# A nanobody against a FeoA-like domain

The target was a ferrous iron transporter FeoA-like domain-containing protein from Chromatiaceae. The site ran from its N-terminus through a short helix to a largely nonpolar patch of loop and strand, with charged residues around the rim.

Target sequence: MKPVPLSVLPVGARARIVQIHGGRGLVRKLLALGLRIGSEVRLEHHRGRGLVVSSGAARVALGGGIVEKLFVQPLVDVDADVGDSLQHHPTGDRDT

Starting nanobody: QVQLQESGGGLVQAGGSLRLSCTTSGFIRNIATLSWFRQAPGEEREFVGAINLDVGKLYYADSVKGRFTISRDNAKNTFYLQMNSLKTEDTAVYYCAAFGLRRSNRGDTTIVMYWGQGTQVTVSS

Numbering is sequential along each chain rather than by an antibody scheme, and all substitutions were in the binder. Structures and outcomes alike came from computation, with nothing measured in an assay.

## The CDRs around the nonpolar patch

The first mutant, D54→S in CDR2 with I111→V in CDR3, was predicted to be tolerated, leaving the starting sequence as the working design. Serine gave up a marginal contact with target P10 and V11. The shorter valine kept target A13 and P74 and lost L9, perhaps offset by a new backbone hydrogen bond with target L75.

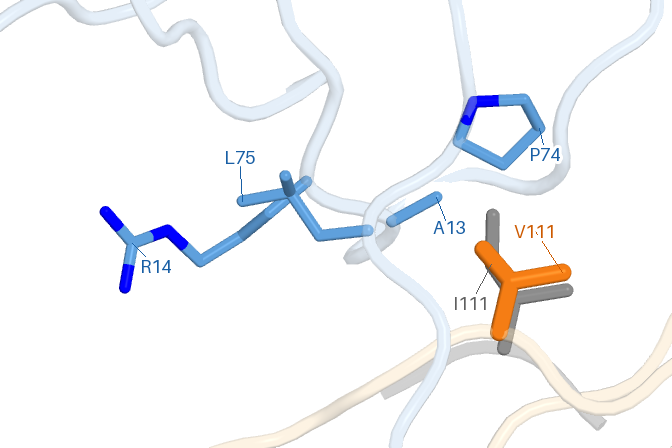
I111→V beside target A13, P74 and L75, with the old side chain gray, the new one orange and target residues blue. Throughout, dashed lines are the polar contacts of just the one model drawn; a bond that most other predictions lack is treated as absent in the text.

D54→H, T109→E and T110→H together came out behind in the prediction. In CDR3, E109 traded contact with target G12 for a salt bridge to R42, and H110 stayed against target D77. Binder H54 found no stable partner, and nearby N52 lost its hydrogen bond to the target L9 backbone. The new charge pair apparently did not cover the costs.

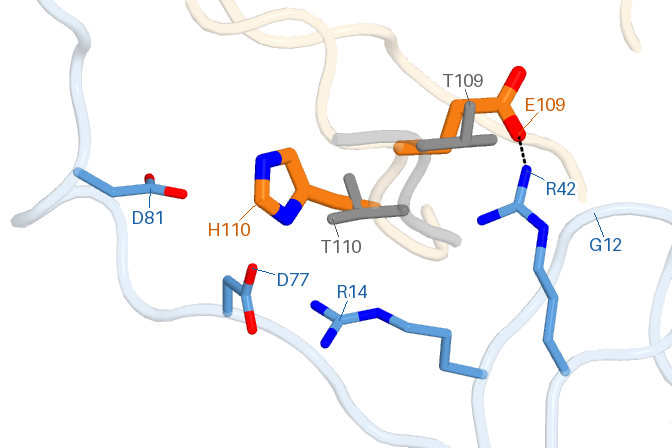
T109→E and T110→H near target G12, R14, R42 and D77.

Combining T33→H in CDR1 with F99→M and I111→D in CDR3 was predicted to be severely damaging. The complex could not be modelled reliably, so only the old contacts offered clues. Binder T33 had hydrogen-bonded to the target V8 backbone, while F99 and I111 both lay against target L9. Burying an aspartate in that nonpolar setting was one plausible cost, and crowding the backbone with histidine another.

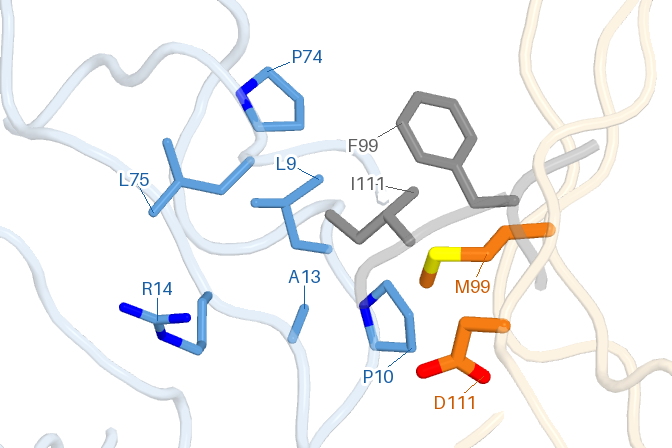
I111→D and F99→M laid onto the earlier pose, with target L9, P10, A13 and P74.

T33→I with D54→Y also fell far behind in the prediction. Isoleucine rested on target L9 and P10 but had no hydroxyl for the V8 backbone, and the tyrosine made no lasting contact. The binder shifted, its N52 losing the bond to target L9 and its V55 leaving target H46. Extra nonpolar contact seemed a poor exchange for bonds to the backbone.

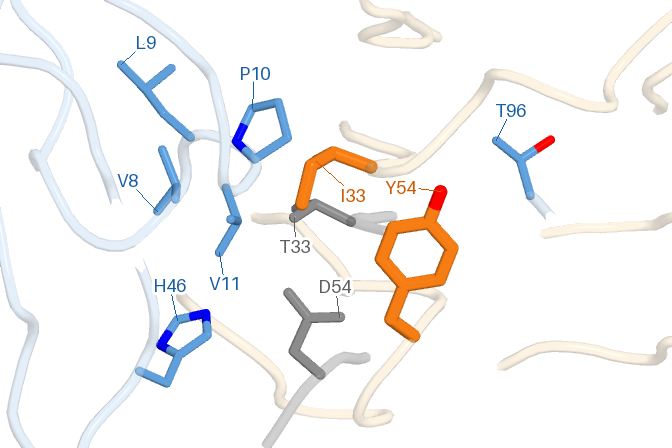
T33→I and D54→Y with target V8, L9, P10, V11 and H46.

## CDR3 and the charged rim

S104→M with N105→Q left the prediction essentially unchanged and was not kept. Neither original residue had engaged the target steadily, and the glutamine did not either. Methionine reached target D77, and binder T109 and T110 gained hydrogen bonds to the backbone of target G12 and D77, respectively. These additions brought no evident benefit.

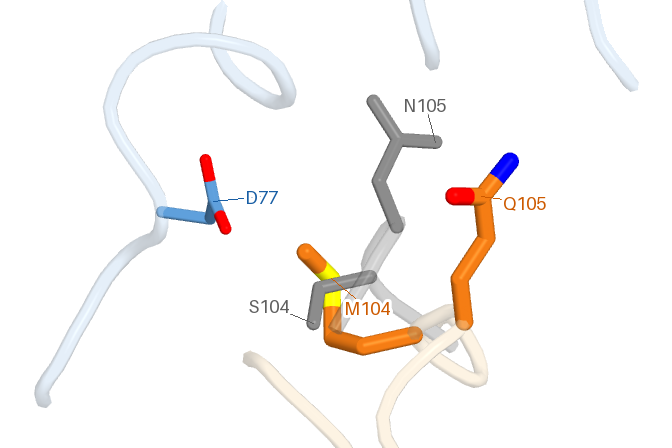
S104→M and N105→Q with target D77.

The mutant carrying D108→W, T109→N and T110→N came out level too, and was set aside. Tryptophan lay against target R14 and R42, where aspartate had had no steady partner. Binder N109 kept target G12 and added a backbone hydrogen bond with R14, while binder N110 turned from target D77 to bond with R14. Contacts on this rim may have gained little because they competed with water.

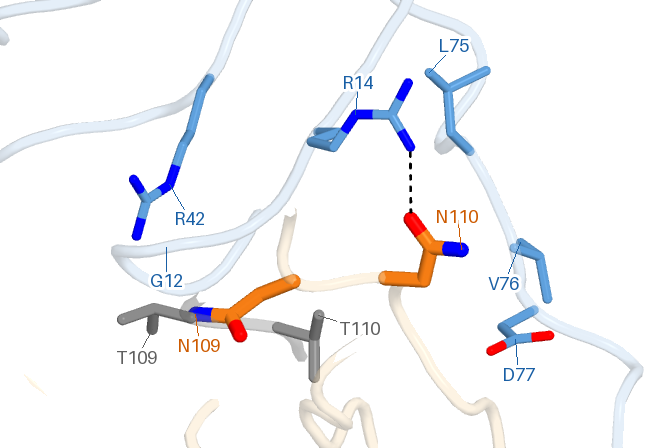
T109→N and T110→N among target G12, R14, R42 and D77.

## Around target L9 and P10

A32→K in CDR1 with F99→M came out ahead in the prediction, and both entered the working design. Lysine kept alanine's contact with target P10, presumably through its aliphatic stem. Methionine touched both L9 and P10 of the target, where phenylalanine had reached only L9, although binder M113 lost target M1. A flexible chain may have fitted this surface better than a ring, but neither substitution was tested alone, and F99→M had also been in a damaging combination.

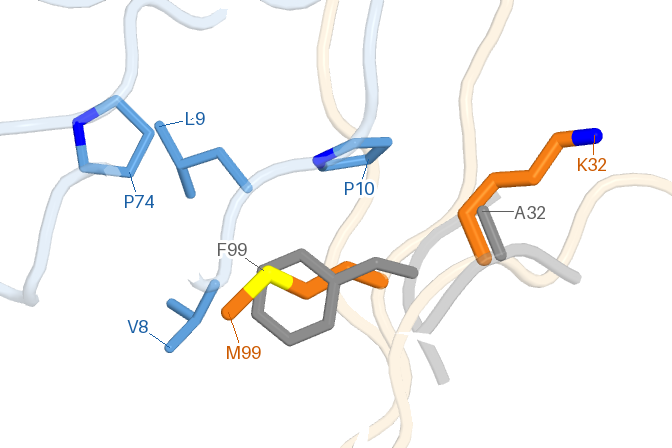
F99→M and A32→K beside target V8, L9, P10 and P74.

On that background, N52→S with L101→F was predicted to be very damaging. Binder N52 had hydrogen-bonded to the target S7 backbone, and L101 had covered target P10 and A13. Neither replacement held a contact, and the binder moved, bringing its I111 and M113 onto target V76. Serine may have been too short, or phenylalanine the wrong shape.

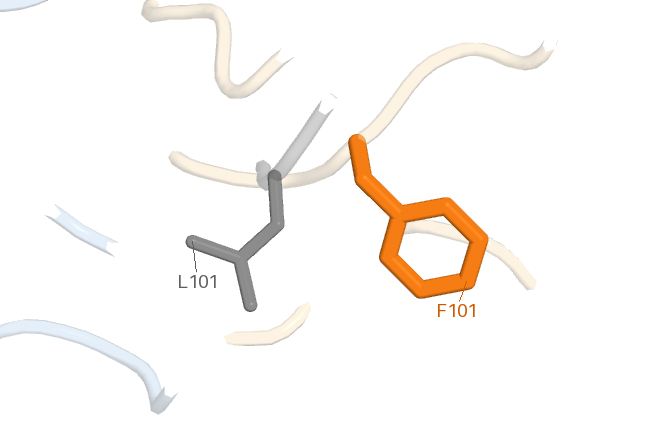
L101→F, with no target residue near enough to be drawn.

The prediction put D54→F with M113→E far behind, and gave no trustworthy placement for the binder. Its D54 had only grazed target P10 and V11, and its M113 had no stable contact by then, so lost contacts did not explain the drop. An awkward ring in CDR2, or an acid near the target's nonpolar surface, could have been responsible.

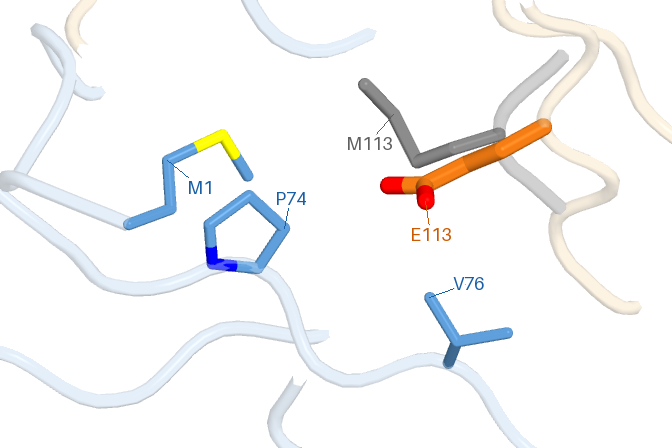
M113→E with target M1, P74 and V76.

V55→N with L101→Y was predicted to be tolerated, though it was not carried forward. Asparagine only brushed target S7 and H46, where valine had sat against H46. Tyrosine exchanged leucine's nonpolar contacts for a hydrogen bond to the target V11 backbone. The pose also moved, bringing binder I111 to target V76 and D77 and binder V112 to D77, which may have compensated. An aromatic ring at position 101 was therefore not ruled out.

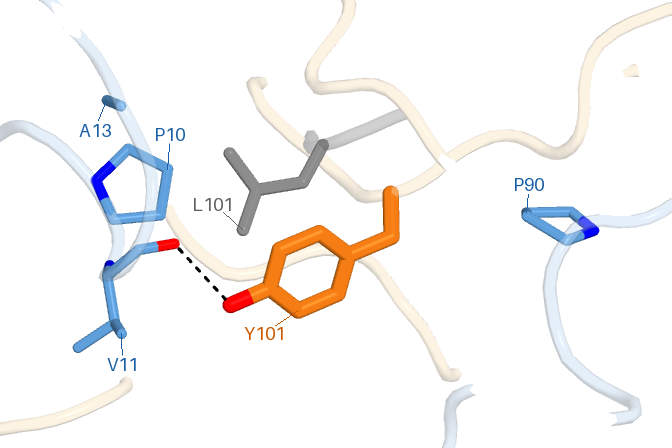
L101→Y beside target P10, V11 and A13.

## The flanks at target D77 and H46

Together, S104→R, G107→R and T110→N were predicted to be advantageous and joined the working design. Binder R104 formed a salt bridge with target D77, which serine had only skimmed, while binder R107 just reached target R42. Asparagine kept threonine's contact with target D77 and added hydrogen bonds to it and to R14.

In the adjusted pose, binder I111 met target V76 and paired its backbone with those of L75 and D77, plausibly fastening CDR3 along this segment. T110→N had already appeared in a neutral mutant, so the credit belonged to the combination.

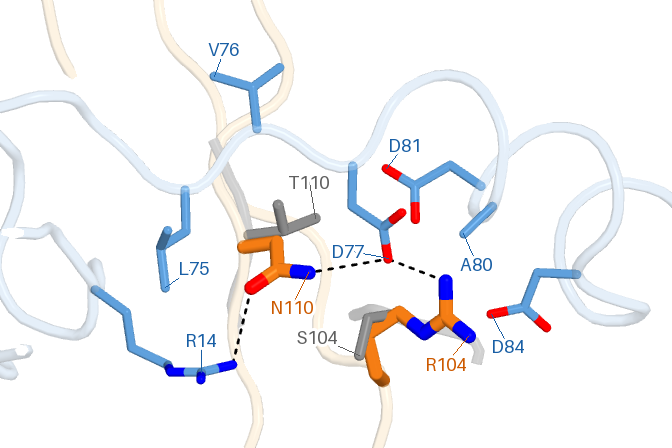
T110→N and S104→R with target R14, L75, V76 and D77.

V55→R with R107→E made no appreciable difference to the prediction, and the working design stood. Arginine kept the contact with target H46 and added a hydrogen bond, and binder Y59 bonded to the target S7 backbone. Against that, binder T33 and N52 lost their bonds to target V8 and L9, and binder A50 left V8. Position 107 stayed at the fringe of target R42 with either charge, suggesting it mattered little.

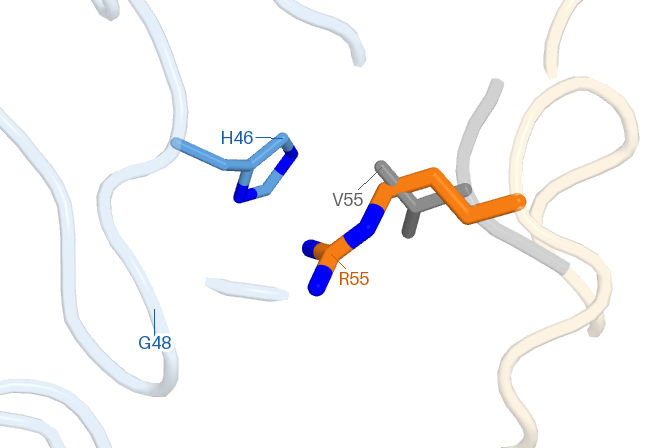
V55→R near target H46 and G48.

G100→T with V112→I, both in CDR3, came out ahead in the prediction and was adopted. Neither position had held the target before, and afterwards only the isoleucine grazed target D77. The pose shifted, taking binder I111 off target V76 and putting binder R104 near the like charge of target R14. The contacts did not explain the gain, though threonine in place of glycine may have stiffened the loop.

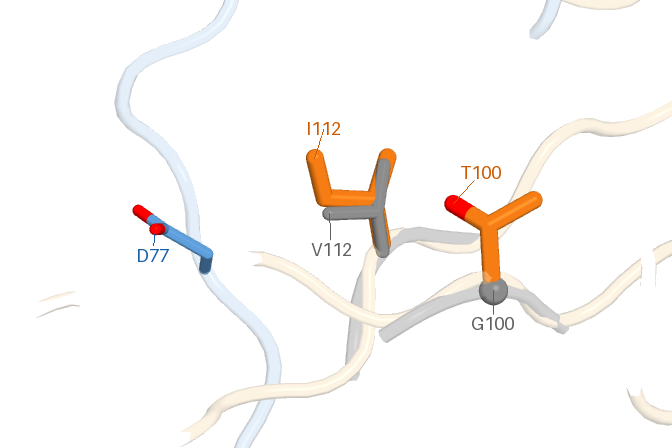
V112→I and G100→T with target D77.

## Polar contacts across the CDRs

A large predicted loss followed N52→W, K57→W and R107→N. Binder W52 lay against target L9 and H46 but gave up asparagine's bonds to the S7 and L9 backbone. Binder W57 covered target H46, G48 and R49, a region lysine had scarcely reached, and N107 remained marginal. As the binder moved, its E44 lost a bond to target M1 and its V55 left target H46. The added bulk probably displaced more valuable interactions.

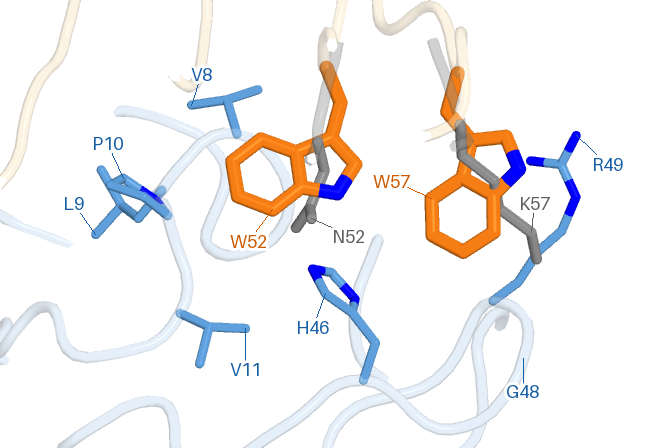
N52→W and K57→W with target L9, H46, G48 and R49.

T33→E with D54→Y was predicted to be severely damaging, and no dependable complex emerged. In the working design, these positions hydrogen-bonded to the backbone of target V8 and V11, respectively. Glutamate is longer than threonine and lacks its donor hydroxyl, and tyrosine is much bulkier than aspartate, so both bonds were plausibly at risk.

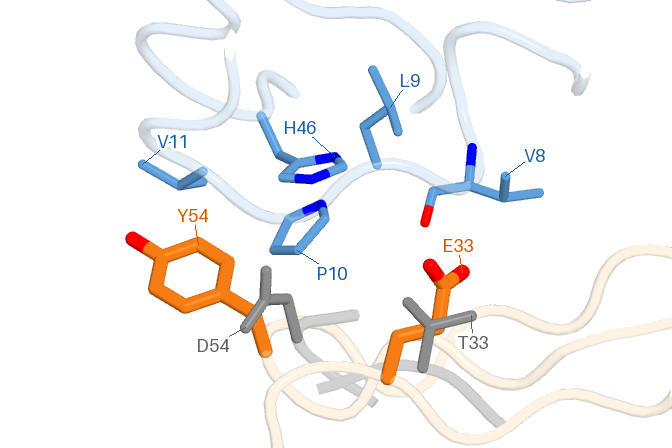
T33→E and D54→Y beside target V8, L9, P10 and V11.

M99→L with N110→W came out behind in the prediction and was dropped. Leucine made only glancing contact with target L9 and P10, where methionine had rested on L9. Tryptophan spread over target L75, V76 and D77 but lost the hydrogen bond to R14. In the shifted pose, binder T109 bonded to target R14, and binder I111 traded target P10 for V76. The wider rim contact seemingly did not make up for a looser centre.

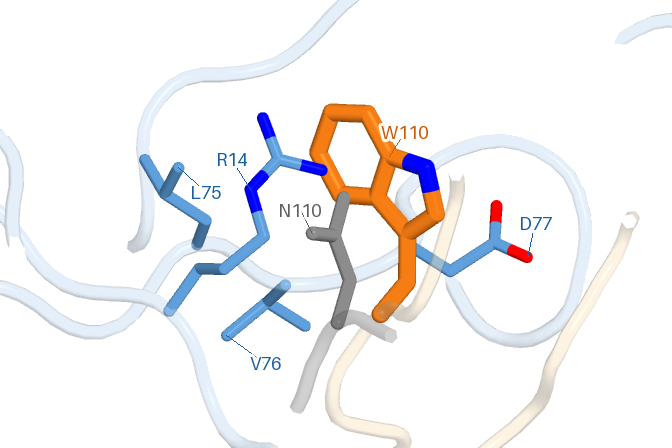
N110→W with target R14, L75, V76 and D77.

## The whole interface

The best design carried A32→K, F99→M, G100→T, S104→R, G107→R, T110→N and V112→I, and came out far ahead of the start, with a confidently predicted interface.

Final nanobody: QVQLQESGGGLVQAGGSLRLSCTTSGFIRNIKTLSWFRQAPGEEREFVGAINLDVGKLYYADSVKGRFTISRDNAKNTFYLQMNSLKTEDTAVYYCAAMTLRRRNRRDTNIIMYWGQGTQVTVSS

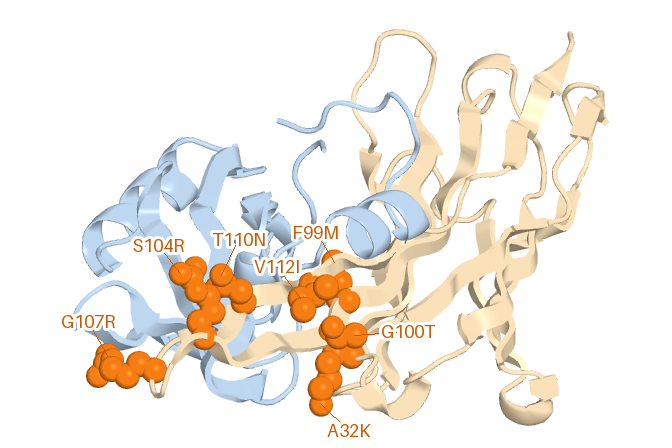
The final complex, with the target pale blue, the binder pale orange and side chains that differ from the start as orange spheres.

The predictions favored aliphatic cover for target L9, P10, A13 and P74, supplied by binder K32, M99, L101 and I111, with some latitude for tyrosine at 101 or valine at 111. Beside it they favored compact hydrogen-bonding residues, binder T33 and N52, against the target backbone from S7 to L9. CDR3 fared best with N110 between target R14 and D77 and the I111 backbone paired with target L75 and D77. The unvaried framework held the target's N-terminus, with aromatic F37, F47 and W115 on nonpolar residues and acidic E43 and E46 at target K2.

The predictions disfavored every mutant that replaced binder T33 or N52, put an aromatic ring at 54, or put an acid at 111 or 113, although each came with other substitutions. Extra bulk or a salt bridge on the rim was not reliably rewarded, so the favored course was to preserve the central packing and backbone hydrogen bonds and refine CDR3 around them.